# Side-chain replacements in a minibinder against a bacterial S1 motif

The site on this bacterial S1 motif domain-containing protein poses a mixed chemical problem. Aromatic and aliphatic side chains lie among charged residues and exposed backbone groups, so a binder must cover nonpolar surface while finding partners for the polar atoms it buries. The starting design is a helical minibinder of 91 residues.

Target sequence: MELLGIVTNITNFGVFVDIGVHQDGLVHISQLSDRFVTDPTQVIRLHQHVRVCVVEVDMHRKRIGLSMKNIKQ

Starting binder sequence: MNIVDEIWKLFKEFDEKFQKILAKKNKKNVREYKKVAKRFLDLMEENFGSLDEDELKRRFRREGDGDPWEMDAMAATYLYYRPRRKELLAQ

Predicted structure:
């Protein structure tokens, strides 16, 4: 299921995305594109609206893993 | 400080150099970023180059003093760049 979110922070290992819940999810750099990406700014800008899917939830740490692979933007 | 915590410190420096590129992209900042990226990849390869993802993550969670999710992210970042080291460092 695809969700809409807004990029709130960019790091060298990925981007954090507000998907309308209490905490941001992380799109790790390996999940940003179907192609190799040397850094996230090749495909992502701060405050960009993005479509993501949830690939991992860690309820103990309140962490949400997200992906942009195989998703039309 | 154990080797996992040393690598975590280097990984944070890796992001700090990236943030400088976000603030101002120039040859110096790109060069410094690539130097730290190389040091991170070298140290990871030297100490953990034969481990698969699950074993690497388990070792980082066991030995690192940081947040397990951040340890997982660091491991995944190394594994992502390992087969593409030349592309990351070349330019």

All structures here are computed, and every effect on binding is a judgment drawn from a predicted interface, not a measurement. Each mutant is made from, and compared with, the best design so far, called the baseline. Replacements are always in the binder.

## Contacts in helices 1, 4 and 5

For L22→M, predicted binding to the target is steady, and the starting design remains the baseline. Both leucine and methionine at this helix 1 position pack against target I10 and T41, suggesting that either nonpolar shape can cover the patch.

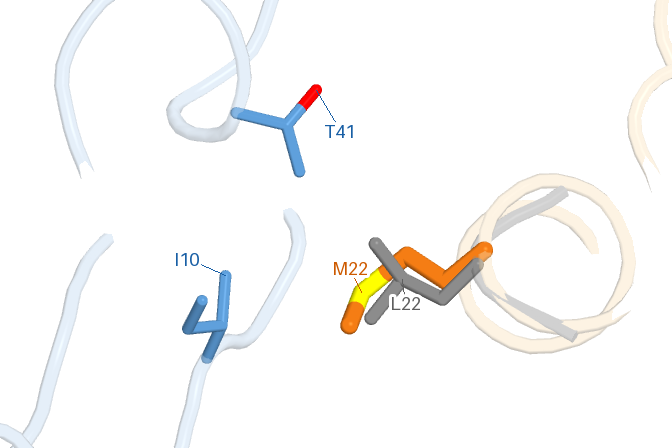
L22→M beside target I10 and T41, with the old side chain gray, the new one orange and target residues blue. These views use one predicted model apiece and draw its polar contacts as dashes; only those that persist from model to model count as bonds in the text.

The P68→G variant is predicted to bind no differently and is not kept. Proline in helix 4 rests against target R61, whereas glycine only grazes it, so this contact appears to contribute little.

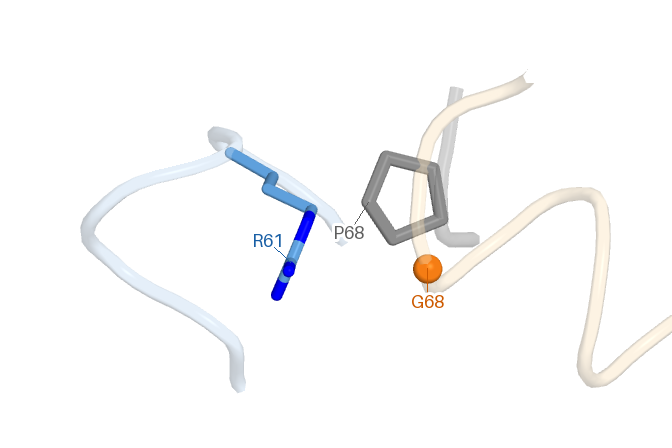
P68→G beside target R61.

Adding E87→D should leave binding unchanged, and the baseline stands. The shorter acid in helix 5 still lies against target F36, so the extra methylene of glutamate seems unnecessary.

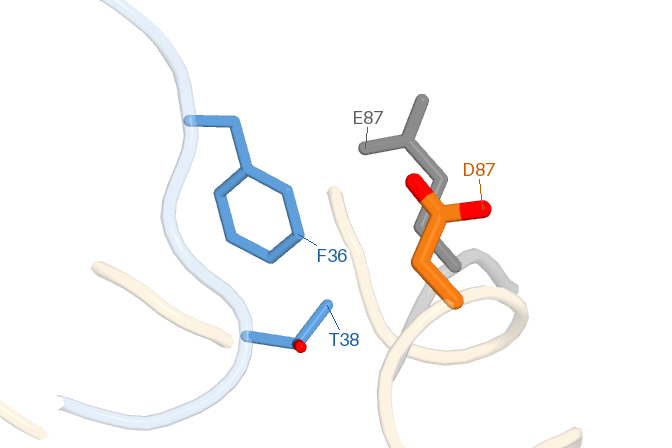
E87→D with target F36 and T38.

Against the baseline, the computed outcome of F18→L/D67→Y is strongly negative for binding, and the pair is rejected. In the baseline, binder F18 in helix 1 packs against target I10, T11, N12, D39, P40 and T41, while the binder's loop residue D67 forms a salt bridge with target R63. The mutant has no reliable pose. A smaller side chain in the broad contact or the missing charge could be responsible, and the two cannot be separated.

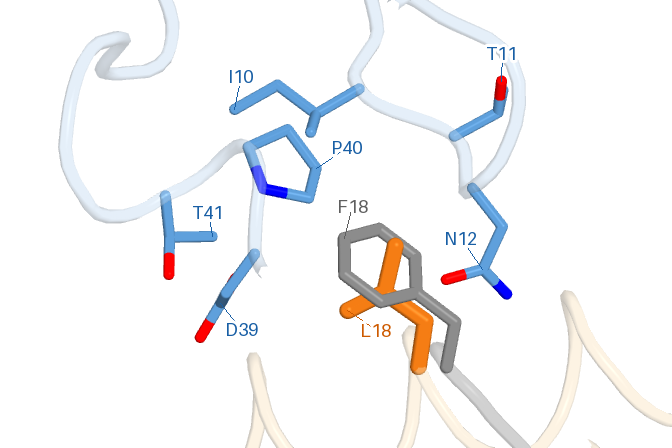
F18→L amid target I10, T11, N12, D39, P40 and T41.

## The target surface from F36 to T41

The K25→R change is predicted to help binding, and this mutant becomes the baseline. Lysine in the loop after helix 1 makes no persistent contact, but arginine forms a salt bridge with target D39 and a hydrogen bond to target T41. Since the charge is the same, the gain probably comes from the reach and multiple hydrogen-bond donors of the guanidinium group. Binder L88 also comes to rest on target T38.

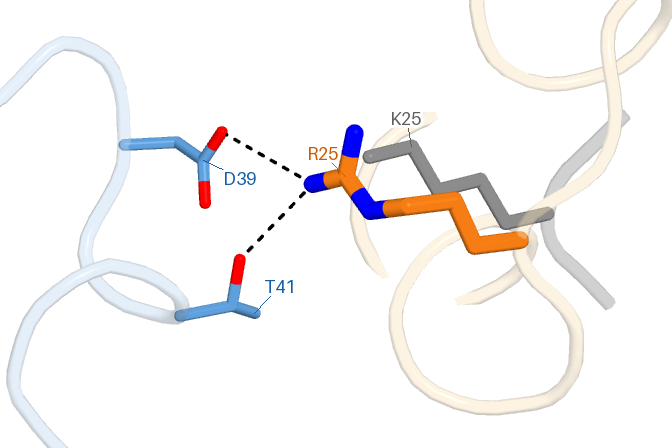
K25→R with target D39 and T41.

Once D15→G/E87→N/L88→M is made, the modelled interaction is strengthened, and all three replacements carry forward. Glycine in helix 1 gives up the aspartate's packing and hydrogen bond to the backbone of target N12, and binder F11 also loses contact with that residue. In helix 5, asparagine lies on target F36 as glutamate did, while methionine trades leucine's packing on target T38 for glancing contact with F36 and T38. These mostly reduced contacts do not explain the gain, and no single replacement can be credited.

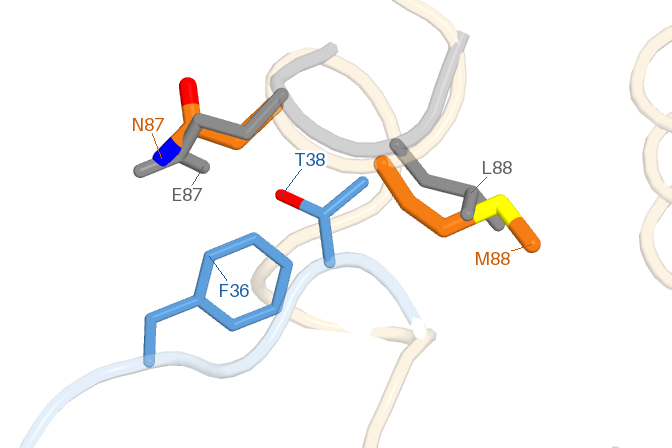
E87→N/L88→M with target F36 and T38.

For Y80→R, predicted binding is far lower, so tyrosine stays. In helix 4, its ring packs against target I29, S30 and F36, and it hydrogen-bonds to the backbone of target V37. The arginine mutant cannot be placed with confidence. A flexible, charged side chain is plausibly a poor substitute for a rigid ring in this largely nonpolar site.

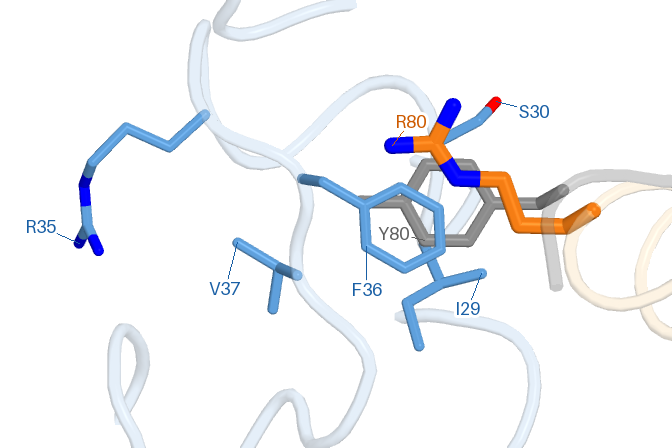
Y80→R with target I29, S30, R35, F36 and V37.

The Y80→F variant is also predicted to bind far worse and is discarded. Phenylalanine packs on target I29, S30 and V37 but loses the backbone hydrogen bond and the F36 contact. Other contacts shift as well, with binder R25 losing its hydrogen bond to target T41. Because only a hydroxyl is removed, that group probably helps fix the position of the ring and of the binder around it.

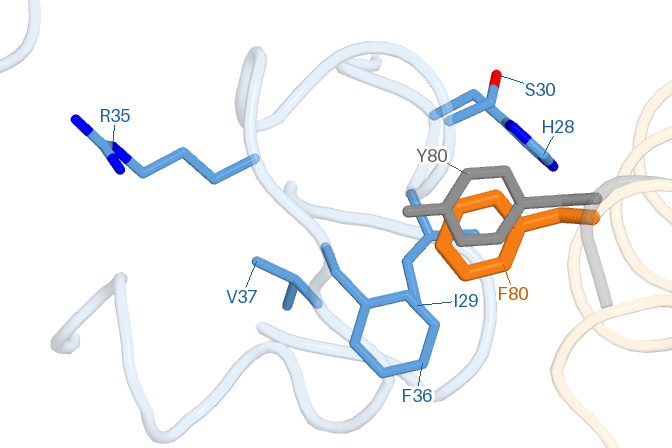
Y80→F with target H28, I29, S30, R35, F36 and V37.

## Helices 1 and 4 and their neighbors

Adding Q19→A should make binding much weaker, and the replacement is dropped. Glutamine in helix 1 hydrogen-bonds to the backbone of target I10, whereas alanine makes no lasting contact. Binder F18, L22 and R25 also lose contacts with target D39, I10 and T41, respectively. One polar side chain thus appears to hold this stretch of the binder in register.

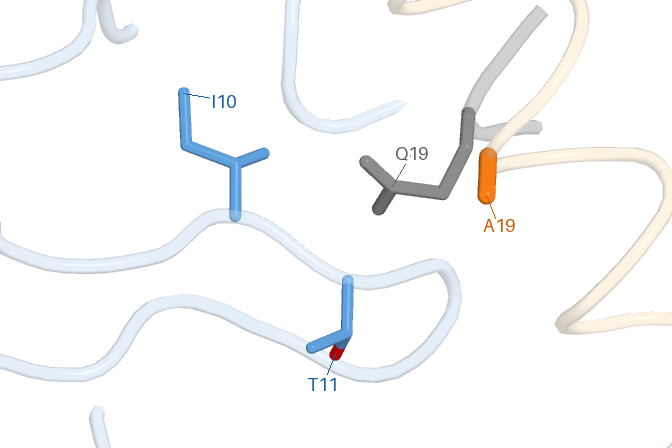
Q19→A beside target I10 and T11.

The computed outcome of I21→V/W69→F/T77→V is strongly negative for binding, leaving the baseline in place. Valine at 21 in helix 1 loses a marginal contact with target D39. In helix 4, tryptophan covers target L26, R63 and I64, but the smaller phenylalanine misses I64. Valine at 77 packs on target F13 and loses both of the threonine's hydrogen bonds with target H28. The helix 4 losses are the likelier causes, although neither is isolated.

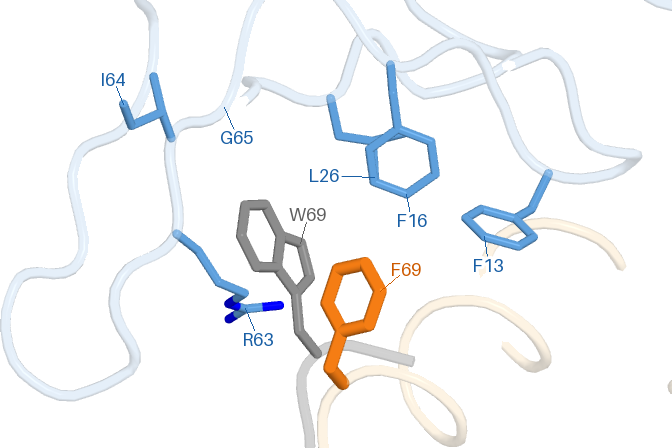
W69→F with target F13, F16, L26, R63, I64 and G65.

The A76→L/N87→E change is predicted to help binding, and both replacements enter the baseline. Leucine in helix 4 packs on target H28 as alanine did, while the restored glutamate still lies on target F36. Binder D67 gains a second salt bridge, to target R61. The larger leucine may cover the histidine ring more fully, but its effect cannot be separated from that of the glutamate.

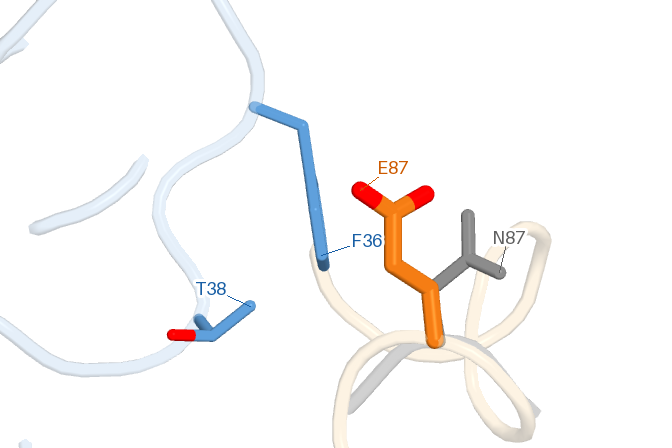
N87→E with target F36 and T38.

Once F14→S/Q19→F/R25→H is made, the modelled interaction is severely undermined, and the mutant is set aside. Serine in helix 1 exchanges packing on target N12 for a hydrogen bond to it. Phenylalanine at 19 loses the hydrogen bond to the target I10 backbone, and the shorter, mostly neutral histidine at 25 engages neither D39 nor T41 of the target. These two losses agree with the single replacements at 19 and 25, though their shares of the penalty are unknown.

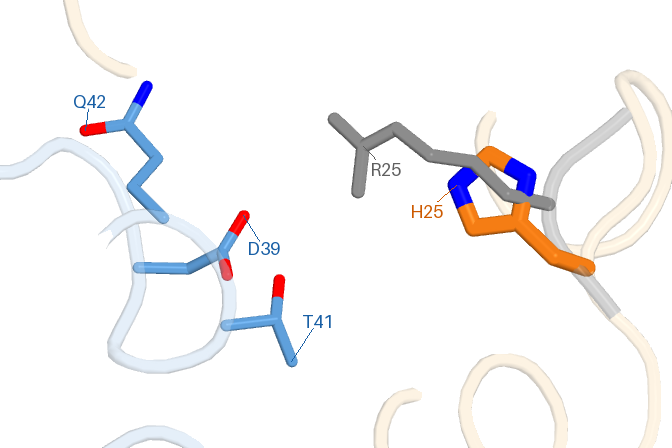
R25→H with target D39, T41 and Q42.

For Y80→P, predicted binding is far lower, and the baseline is unchanged. No reliable pose emerges. Proline offers neither the aromatic ring for target I29, S30 and F36 nor the hydroxyl for the target V37 backbone, and it may also distort helix 4.

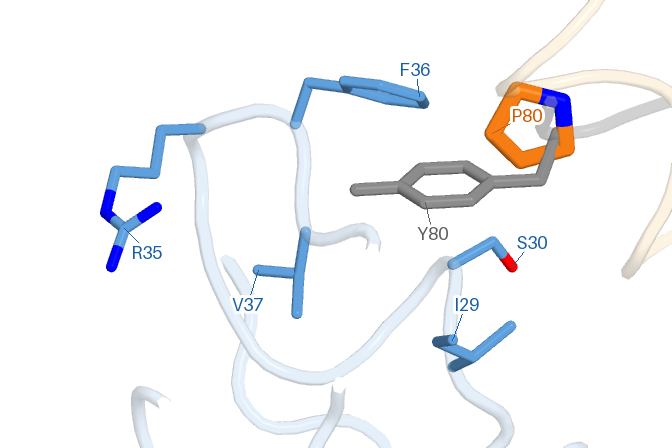
Y80→P with target I29, S30, R35, F36 and V37.

## The target loop at N12 and F13 and its surroundings

The F14→W variant is predicted to bind no differently and is not adopted. Either ring packs on target N12, so there seems to be room for a larger aromatic. The salt bridge between binder D67 and target R61 disappears without evident cost, which argues against its importance.

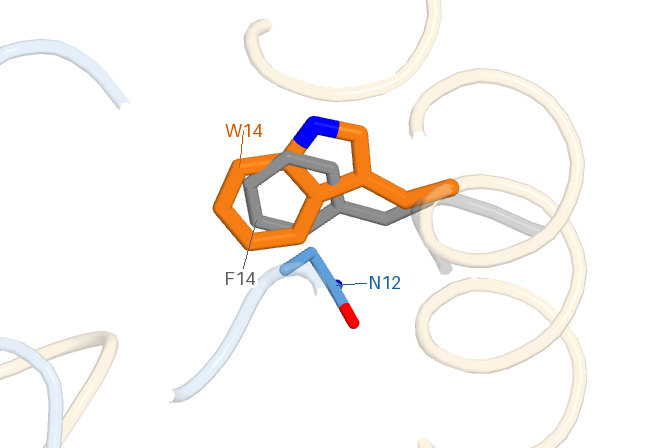
F14→W beside target N12.

Adding F14→M/R39→K/M88→L should make binding much weaker, and none of the three is kept. Methionine at 14 only brushes target N12, where phenylalanine packed against it. Neither residue at binder position 39, in helix 2, holds a steady contact, and leucine at 88 grazes target T38 alone instead of F36 and T38. Binder F18 and L22 both lose target T41, and binder Y33 moves from target D39 to N12. Losing the ring at 14 may unsettle helix 1, but the other replacements could contribute.

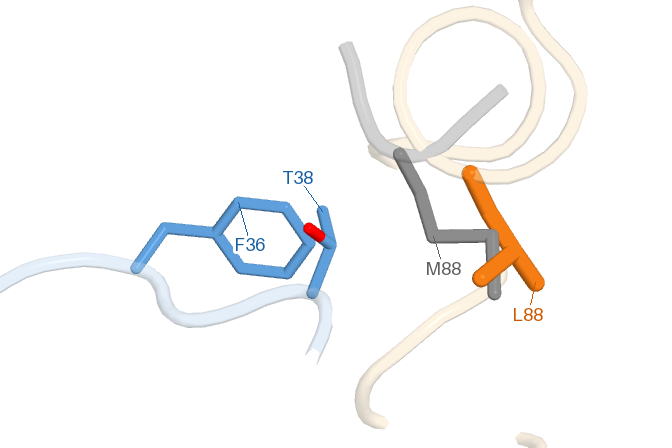
M88→L with target F36 and T38.

The computed outcome of W69→K/A73→V/Y80→T is strongly negative for binding, so the baseline holds. Lysine forms a salt bridge with target E56 and still touches target R63, but gives up the tryptophan's packing on target L26 and I64. Valine at 73 in helix 4 keeps contact with target F13 but loses alanine's backbone hydrogen bond to target H28. Threonine reaches target I29 and S30 but not F36 or the V37 backbone, so a hydroxyl on a short side chain does not reproduce tyrosine's contacts. The new salt bridge apparently cannot offset these combined losses.

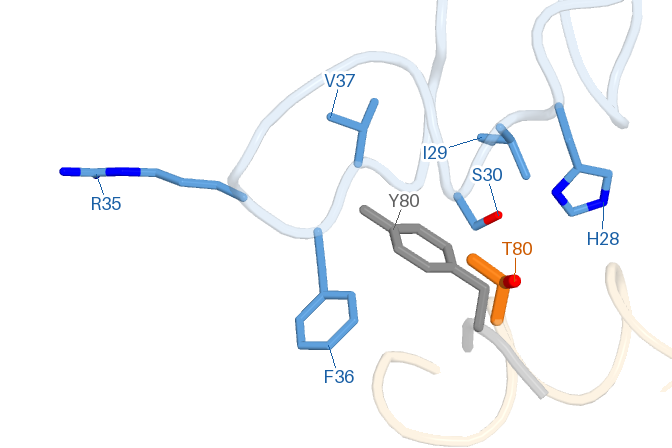
Y80→T with target H28, I29, S30, R35, F36 and V37.

The A73→D/L76→F change is predicted to hurt binding and is not retained. Phenylalanine packs on target H28 as leucine did. Aspartate keeps the target F13 contact and pairs with target R63, but the backbone hydrogen bond to H28 is lost. Binder D67 loses both salt bridges, binder W69 leaves target L26, and the binder's own R61 approaches the like-charged target R61. The new acid may compete with binder D67 for the same arginine, although the bulkier ring at 76 could also drive the rearrangement.

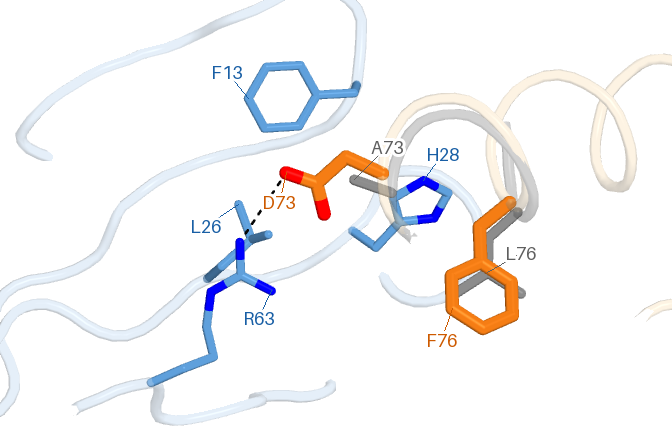
A73→D/L76→F with target F13, L26, H28 and R63.

Once G15→E is made, the modelled interaction is preserved at the baseline level, and glycine stays. Glycine barely reaches target N12, whereas glutamate packs on target T11 and N12 and hydrogen-bonds to the N12 backbone, much like the original aspartate. The bridge from binder D67 to target R61 is again lost. Additional contacts at position 15 bring no net predicted benefit.

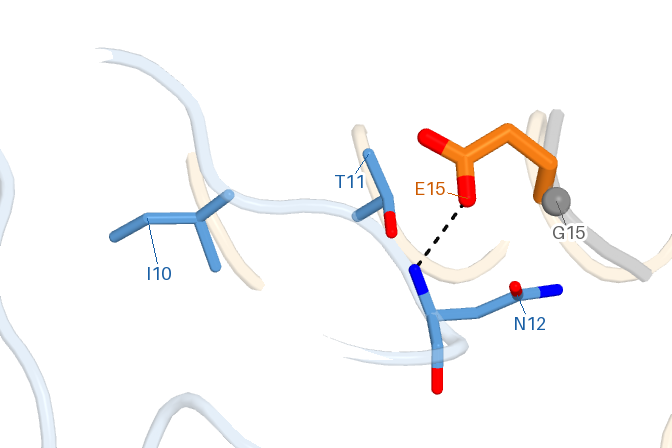
G15→E with target I10, T11 and N12.

## The complete interface

The best design is the baseline established by A76→L/N87→E, which differs from the start by D15→G/K25→R/A76→L/L88→M. It is predicted to bind far better than the starting design, and its interface is modelled with confidence.

Final binder sequence: MNIVDEIWKLFKEFGEKFQKILAKRNKKNVREYKKVAKRFLDLMEENFGSLDEDELKRRFRREGDGDPWEMDAMALTYLYYRPRRKEMLAQ

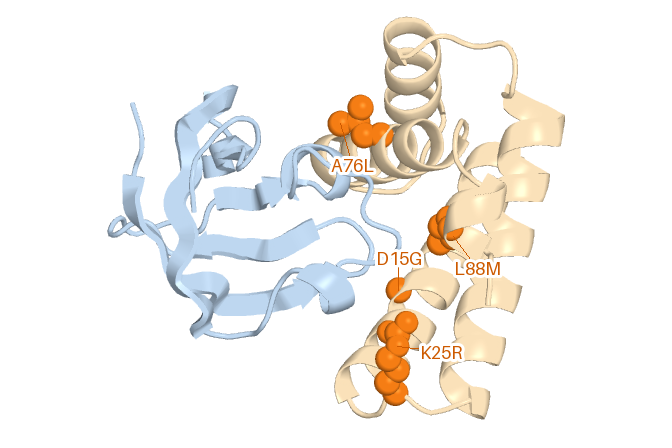
The final complex, with the target pale blue, the binder pale orange and side chains that differ from the start as orange spheres.

The predictions favor a binder that combines aromatic packing with well-placed hydrogen bonds. Single replacements give the clearest support to three binder positions: tyrosine at 80, with its ring on target I29, S30 and F36 and its hydroxyl at the V37 backbone; glutamine at 19, for the target I10 backbone; and arginine at 25, for target D39 and T41.

Combined replacements suggest, less directly, keeping large aromatics at binder positions 14 and 18 against the target's N12 region, and tryptophan at 69 over target L26, R63 and I64. They also favor an acid at 67 for target R63, and alanine at 73, leucine at 76 and threonine at 77 around target H28. Binder positions 15, 22, 68 and 87 tolerate some variation. The changes to avoid are those that remove the hydrogen bonds to the target backbone from 19 and 80, shrink the aromatic contacts, or gain a new salt bridge at the expense of existing packing.